# Designing a nanobody against a DUF1036 domain-containing protein

The target is a DUF1036 domain-containing protein: MLKFINQYPQKLAVTIMWYTPNCVDGGNWTKKGWWNLTPGQSAIVHGGDLSDVNRYWCYFAHAEDGAFWAGDVARQAPPRAFDWCEWTGSTDSTQIGYRIQDVGDHDDLNITLTS

The starting nanobody, numbered sequentially along its chain: QVQLQESGGGLVQAGGSLRLSCAASGRIVIIQAMGWYRQAPGKEREFVATILSVGSANYADSVKGRFTISRDNAKNTVYLQMNSLKPEDTAVYYCAAITGYYGPKRSGKESFIDYWGQGTQVTVSS

Folding the sequences together gives this model.
Amino acid sequence: MLKFINQYPQKLAVTIMWYTPNCVDGGNWTKKGWWNLTPGQSAIVHGGDLSDVNRYWCYFAHAEDGAFWAGDVARQAPPRAFDWCEWTGSTDSTQIGYRIQDVGDHDDLNITLTS
Amino acid sequence: QVQLQESGGGLVQAGGSLRLSCAASGRIVIIQAMGWYRQAPGKEREFVATILSVGSANYADSVKGRFTISRDNAKNTVYLQMNSLKPEDTAVYYCAAITGYYGPKRSGKESFIDYWGQGTQVTVSS
Repeated sequence: MLKFINQYPQKLAVTIMWYTPNCVDGGNWTKKGWWNLTPGQSAIVHGGDLSDVNRYWCYFAHAEDGAFWAGDVARQAPPRAFDWCEWTGSTDSTQIGYRIQDVGDHDDLNITLTS
Repeated sequence: QVQLQESGGGLVQAGGSLRLSCAASGRIVIIQAMGWYRQAPGKEREFVATILSVGSANYADSVKGRFTISRDNAKNTVYLQMNSLKPEDTAVYYCAAITGYYGPKRSGKESFIDYWGQGTQVTVSS
């Protein structure tokens, strides 16, 4: 299971991207969001064994105060809930940078978002 | 590398308006946040406004309600609409961008800025 824990003093929005070979847009990854976490809240964002899917998982998060947790893997994300193949976009989607998380051989991972 | 080019500065009377633009160009890079800082003569550079790629905007208290930041992601361009200008708004306005991945980053913190523009002068006469 992949779990996010909000230890930041603001509400967060989280999206993840994970390996799903032969996605319908010709890609091999699925991206999904948004999980909205109030301060102290946690959520399980993926319920399966992580290393059985892939060693590498991706996430992006942001807060309304301008804080963000990001990386350099560029993908489109919309301002609303979505469940898309990695290359899918819309007229109102924007580019975000996914961070790569190495989960190693673990089945479960907790990601704590803090200051 | 990213290049930031400001435009739209100039001389305006108090109570007037200006719209600043900043276009990002160069090597393809994820631009996580874009924004504006300003520096008046003899003062330290100060935060004005930022906007994340997802559209979340943040402002300095001194400009809230008067300035609006917006972003055209298709053009990698940020705008600052400045209304009800005061002589105290006179400064060189610098475009700023954050392109790396870190966390947490606050888009308004100057030490996190990866790229700066050359600046555009805004002068507000009484």

Every structure and binding outcome here is a computed prediction, not a measurement.

## 1. What does Y102Q do in CDR3?

The binder's Y102 only grazes target residues A70 and R99. This mutation trades its ring for a neutral amide.

Prediction: Binding is essentially unchanged, and the starting sequence remains the working design. Q102 brushes the same residues, which suggests that the ring adds little.

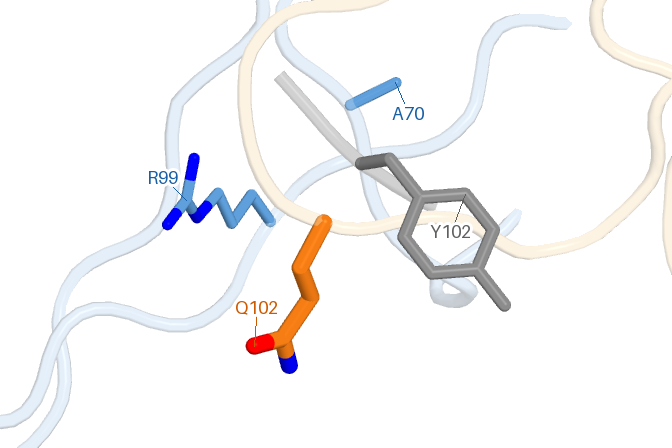
Y102Q with target A70 and R99, showing the old side chain in gray, the new one in orange and target residues in blue. Throughout, dashed lines are the polar contacts of just the one model drawn; the description keeps to bonds found in a majority of the models.

## 2. How does S107D affect binding?

S107, in the binder's CDR3, forms a backbone-to-backbone hydrogen bond with target G66.

Prediction: Modelled affinity falls, and serine stays. The variant has no reliable pose, but its new negative charge may be unwelcome near the target's acidic D65.

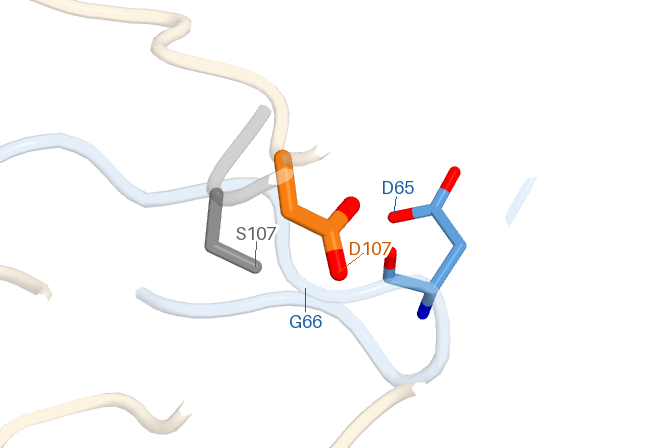
S107D with target D65 and G66.

## 3. What happens with V29D in CDR1?

The binder's V29 makes only glancing contact with target Q95.

Prediction: Computed binding is far weaker, with no dependable placement on the target. So faint a contact cannot explain the loss. Perhaps valine helps shape CDR1, where neighboring I30 rests against the target.

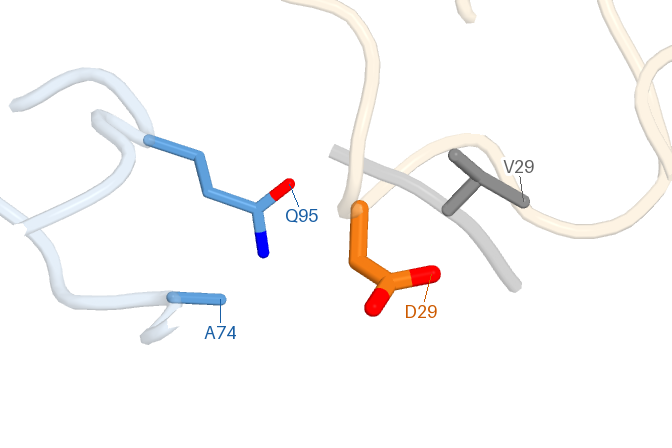
V29D laid onto the earlier design's pose, with target A74 and Q95.

## 4. How does V54T fare in CDR2?

The binder's V54 sits against the rings of target F60 and H62. Threonine has a similar shape but replaces a methyl group with a hydroxyl.

Prediction: This design scores far below the working design, and its pose is uncertain. A likely cost is burying a hydroxyl without a good hydrogen-bond partner.

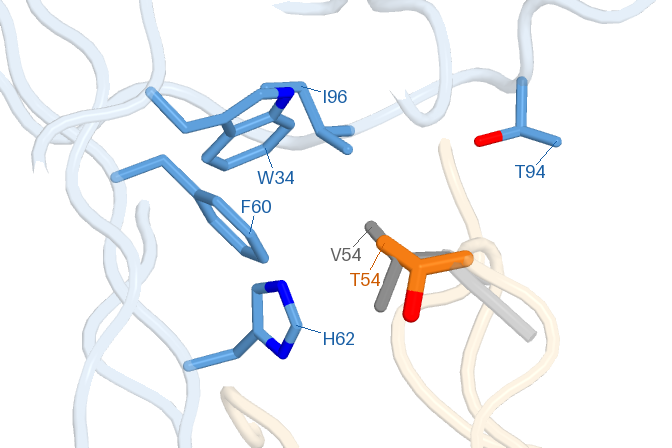
V54T laid onto the earlier design's pose, with target W34, F60, H62, T94 and I96.

## 5. What does L52Q change?

L52, in the binder's CDR2, lies against target G66 and F68. Glutamine is comparable in size but polar.

Prediction: The mutation is expected to diminish binding, so leucine stays. No trustworthy pose emerges, though an amide probably covers the target's F68 ring less well than leucine does.

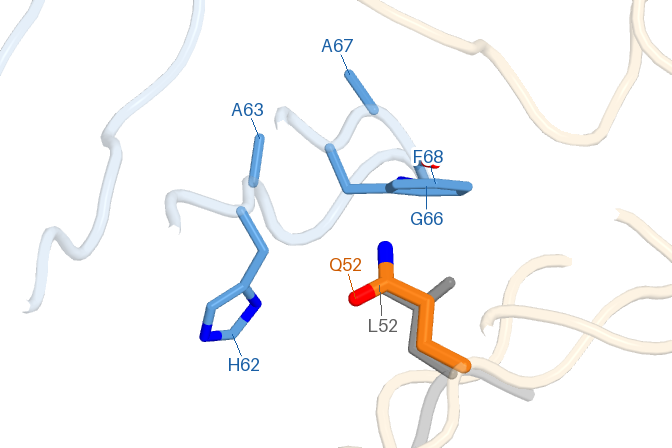
L52Q with target H62, A63, G66, A67 and F68.

## 6. What is the effect of S53K?

In CDR2, the binder's S53 hydrogen-bonds through its backbone to target T94 and also bonds to the backbone of target Q95.

Prediction: Computed affinity falls sharply, leaving no convincing bound arrangement. Serine's short hydroxyl may allow a close approach to this target strand that long, charged lysine cannot match.

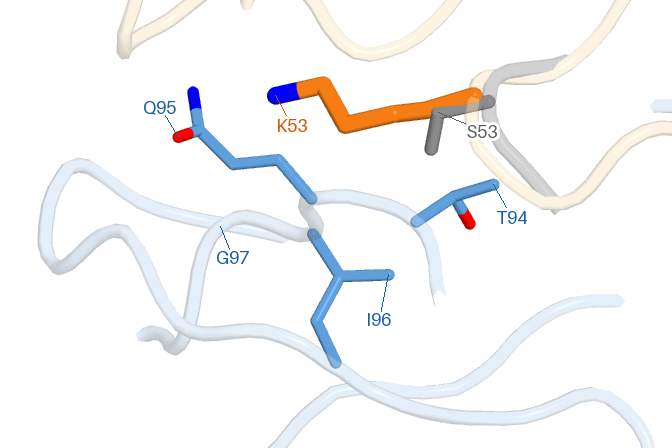
S53K with target T94, Q95, I96 and G97.

## 7. How does Q32S compare?

Q32, in the binder's CDR1, leans on target F68 and hydrogen-bonds to the backbone of target G71.

Prediction: The variant scores below the working design and cannot be placed reliably. Serine is still polar, but probably too short to make glutamine's contacts.

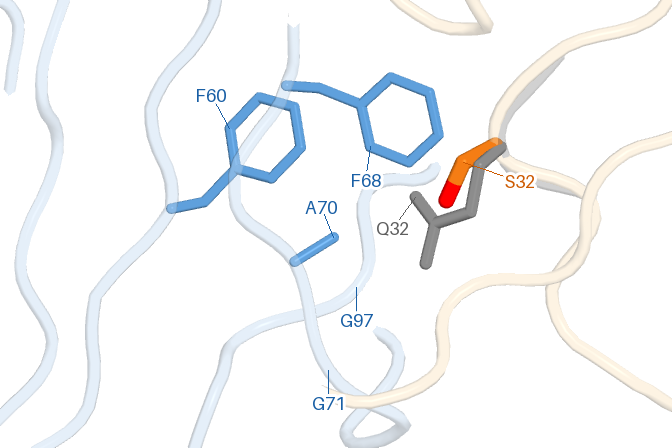
Q32S with target F60, F68, A70, G71 and G97.

## 8. What about S53F?

This mutation puts an aromatic ring in place of the binder's S53, the CDR2 residue that hydrogen-bonds to target T94 and Q95.

Prediction: Modelled binding is much weaker, and the pose is unresolved. Phenylalanine and lysine differ chemically, so their shared problem is plausibly bulk, the missing hydroxyl or both.

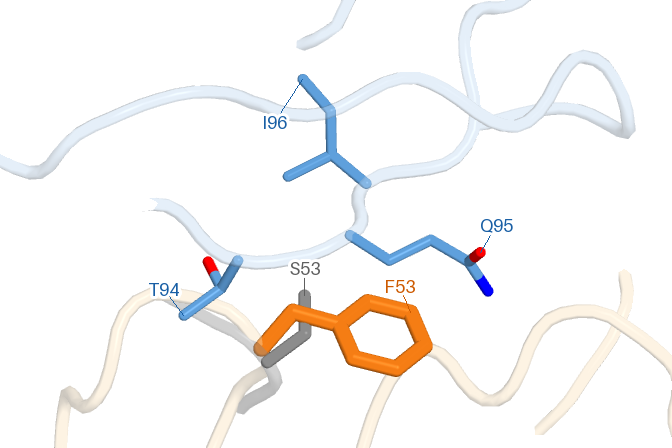
S53F with target T94, Q95 and I96.

## 9. What does V54W do?

Tryptophan brings a large ring system to CDR2, where the binder's V54 meets target F60 and H62.

Prediction: Expected affinity falls steeply, with no credible pose. Together with V54T, this suggests a site that is selective for both size and nonpolar character. The starting sequence is still the working design.

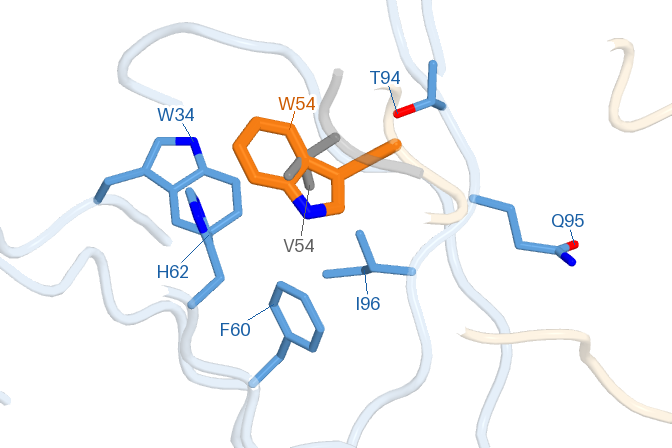
V54W with target W34, F60, H62, T94, Q95 and I96.

## 10. How does Y102D fare?

Aspartate places a short, negatively charged side chain in CDR3, where the binder's Y102 skims target A70 and R99.

Prediction: Computed binding is far stronger, and Y102D enters the working design. D102 itself has no persistent target contact. Instead, its neighbor Y101 gains a hydrogen bond to target D72 and a backbone hydrogen bond to target R99.

Since Y102Q makes little difference, removing the ring seems insufficient. Aspartate may favor a better loop shape, or its charge may suit the surroundings of the target's positive R99.

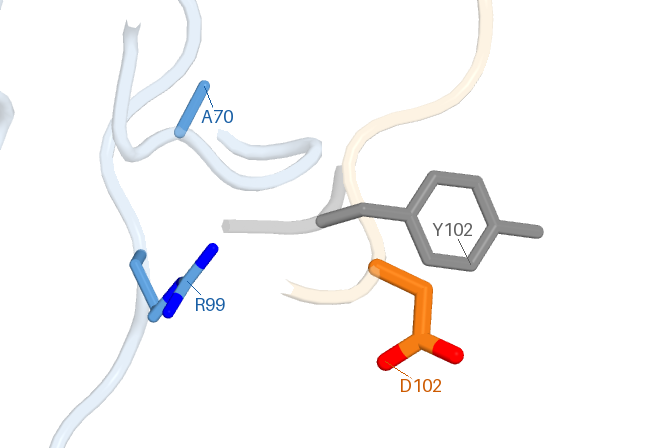
Y102D with target A70 and R99.

## 11. What happens with K105R?

The binder's K105, in CDR3, lies against target F68 and shares a backbone-to-backbone hydrogen bond with it. Arginine preserves the positive charge.

Prediction: Modelled affinity rises, so the working design now carries Y102D+K105R. R105 keeps the same contacts, while the binder's V54 gains packing against target W34. A subtle shift in the nanobody's seating could be responsible, but the local contacts do not explain the gain.

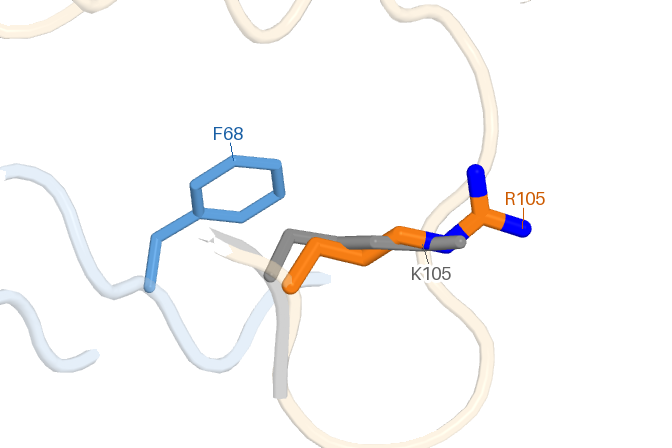
K105R with target F68.

## 12. What does V29D do in this background?

In the working design, the binder's CDR1 residue V29 has no lasting contact with the target.

Prediction: The mutation is again expected to diminish binding greatly, and no reliable pose appears. The repeat supports the idea that valine matters to the binder's own structure, although an unfavorable charge is also possible.

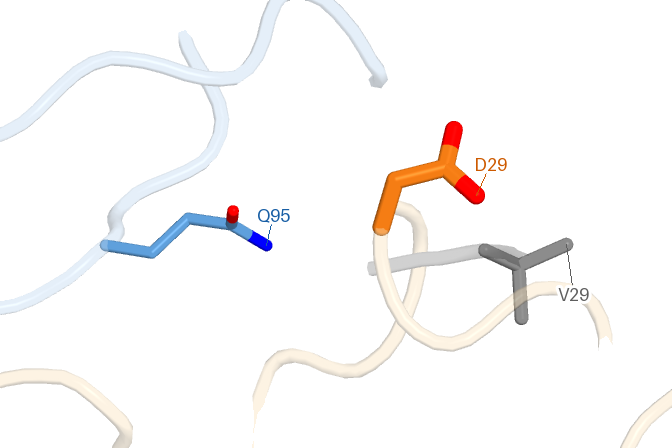
V29D with target Q95.

## 13. How does Y101K affect the interface?

Y101, in the binder's CDR3, covers target A70, G71 and D72. It hydrogen-bonds to D72 and, through its backbone, to target R99.

Prediction: Computed binding is weaker, and tyrosine stays. K101 touches target G71 and D72 and forms a salt bridge with D72, but gives up the A70 and R99 contacts. The binder's V54 also loses target W34 and I96, and its G103 loses a backbone hydrogen bond to target R99.

In return, binder I98 meets target F68, binder D102 pairs backbones with target A70, and binder R106 hydrogen-bonds to target Y8. These gains apparently cannot replace the fit that tyrosine supports.

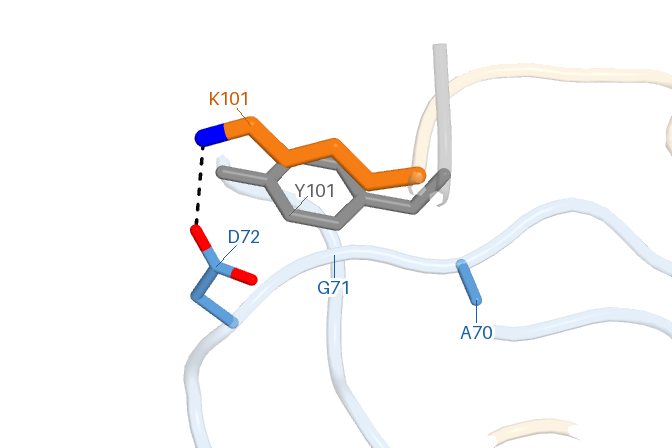
Y101K with target A70, G71 and D72.

## 14. What is the effect of Q32L?

Leucine offers a nonpolar alternative to the binder's Q32, the CDR1 residue that contacts target F68 and bonds to the backbone of target G71.

Prediction: This design scores far below the working design, with its placement in doubt. Considering Q32S too, the position seems to need both reach and a hydrogen-bonding tip.

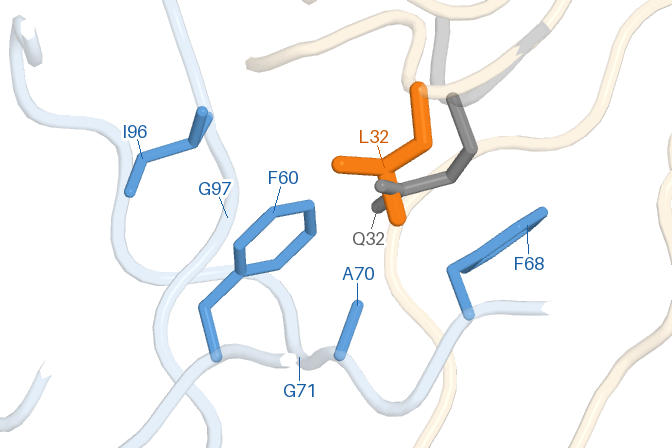
Q32L with target F60, F68, A70, G71, I96 and G97.

## 15. What does S107P change?

In CDR3, the binder's S107 now hydrogen-bonds to the backbone of target G66 through both backbone and side chain. Proline has neither a backbone NH nor a hydroxyl.

Prediction: Modelled affinity holds about level, and the working design keeps serine. P107 nestles against target G66 and F68, which may offset the lost bonds. Aspartate's earlier penalty therefore looks more like a matter of charge than of losing serine.

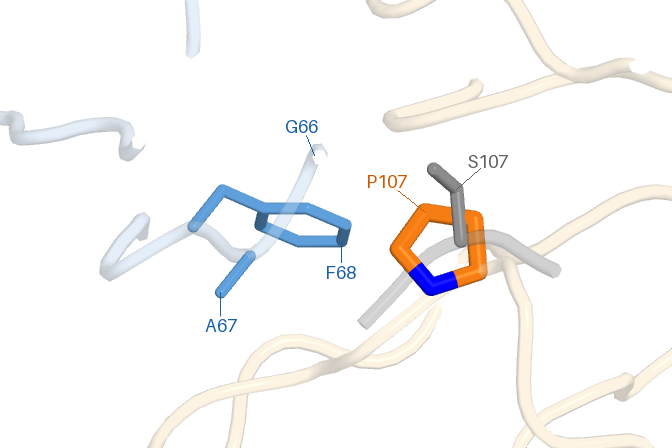
S107P with target G66, A67 and F68.

## 16. How does L52Q fare in this background?

The binder's CDR2 residue L52 now rests against target H62, G66 and F68.

Prediction: Computed affinity falls, and leucine is retained. Q52 keeps contact with target G66 and hydrogen-bonds to the backbone of target A63, but loses H62 and F68. The binder's V54 also loses target W34 and I96. The new bond seems a poor trade for that packing.

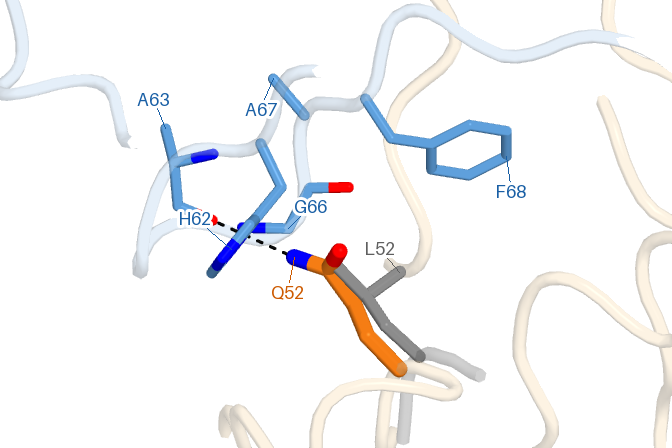
L52Q with target H62, A63, G66, A67 and F68.

## What does this target want from a binder?

The best design carries Y102D+K105R, with a confidently modelled interface and far stronger predicted binding than the start: QVQLQESGGGLVQAGGSLRLSCAASGRIVIIQAMGWYRQAPGKEREFVATILSVGSANYADSVKGRFTISRDNAKNTVYLQMNSLKPEDTAVYYCAAITGYDGPRRSGKESFIDYWGQGTQVTVSS

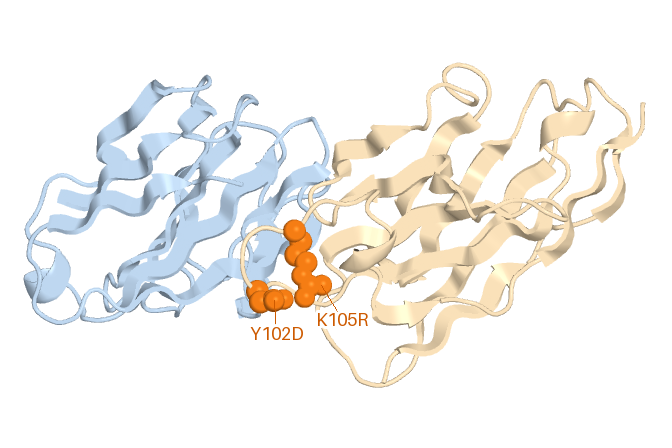
The whole final complex, with the target pale blue, the binder pale orange and side chains that differ from the start as orange spheres.

The predictions favor nonpolar packing on the target's aromatic residues: binder L52 against target H62 and F68, and compact binder V54 against target W34, F60 and H62, plus nearby I96. They also favor polar side chains of suitable length for the target's backbone, with small binder S53 at target Q95 and longer binder Q32 at target G71.

In CDR3, they favor tyrosine at 101 across target A70 to D72, aspartate at 102 as indirect support, and arginine at 105 beside target F68. Serine and proline serve about equally at 107. Binder I30, N58, G103, P104 and R106 also line the interface, R106 through a salt bridge with target D65, but their alternatives are untested.

The predictions argue against polar replacements at binder positions 52 and 54, bulk at 53 and 54, a shorter or nonpolar residue at 32, and lysine at 101. They also disfavor aspartate at 107 and at 29, even though V29 has almost no contact with the target.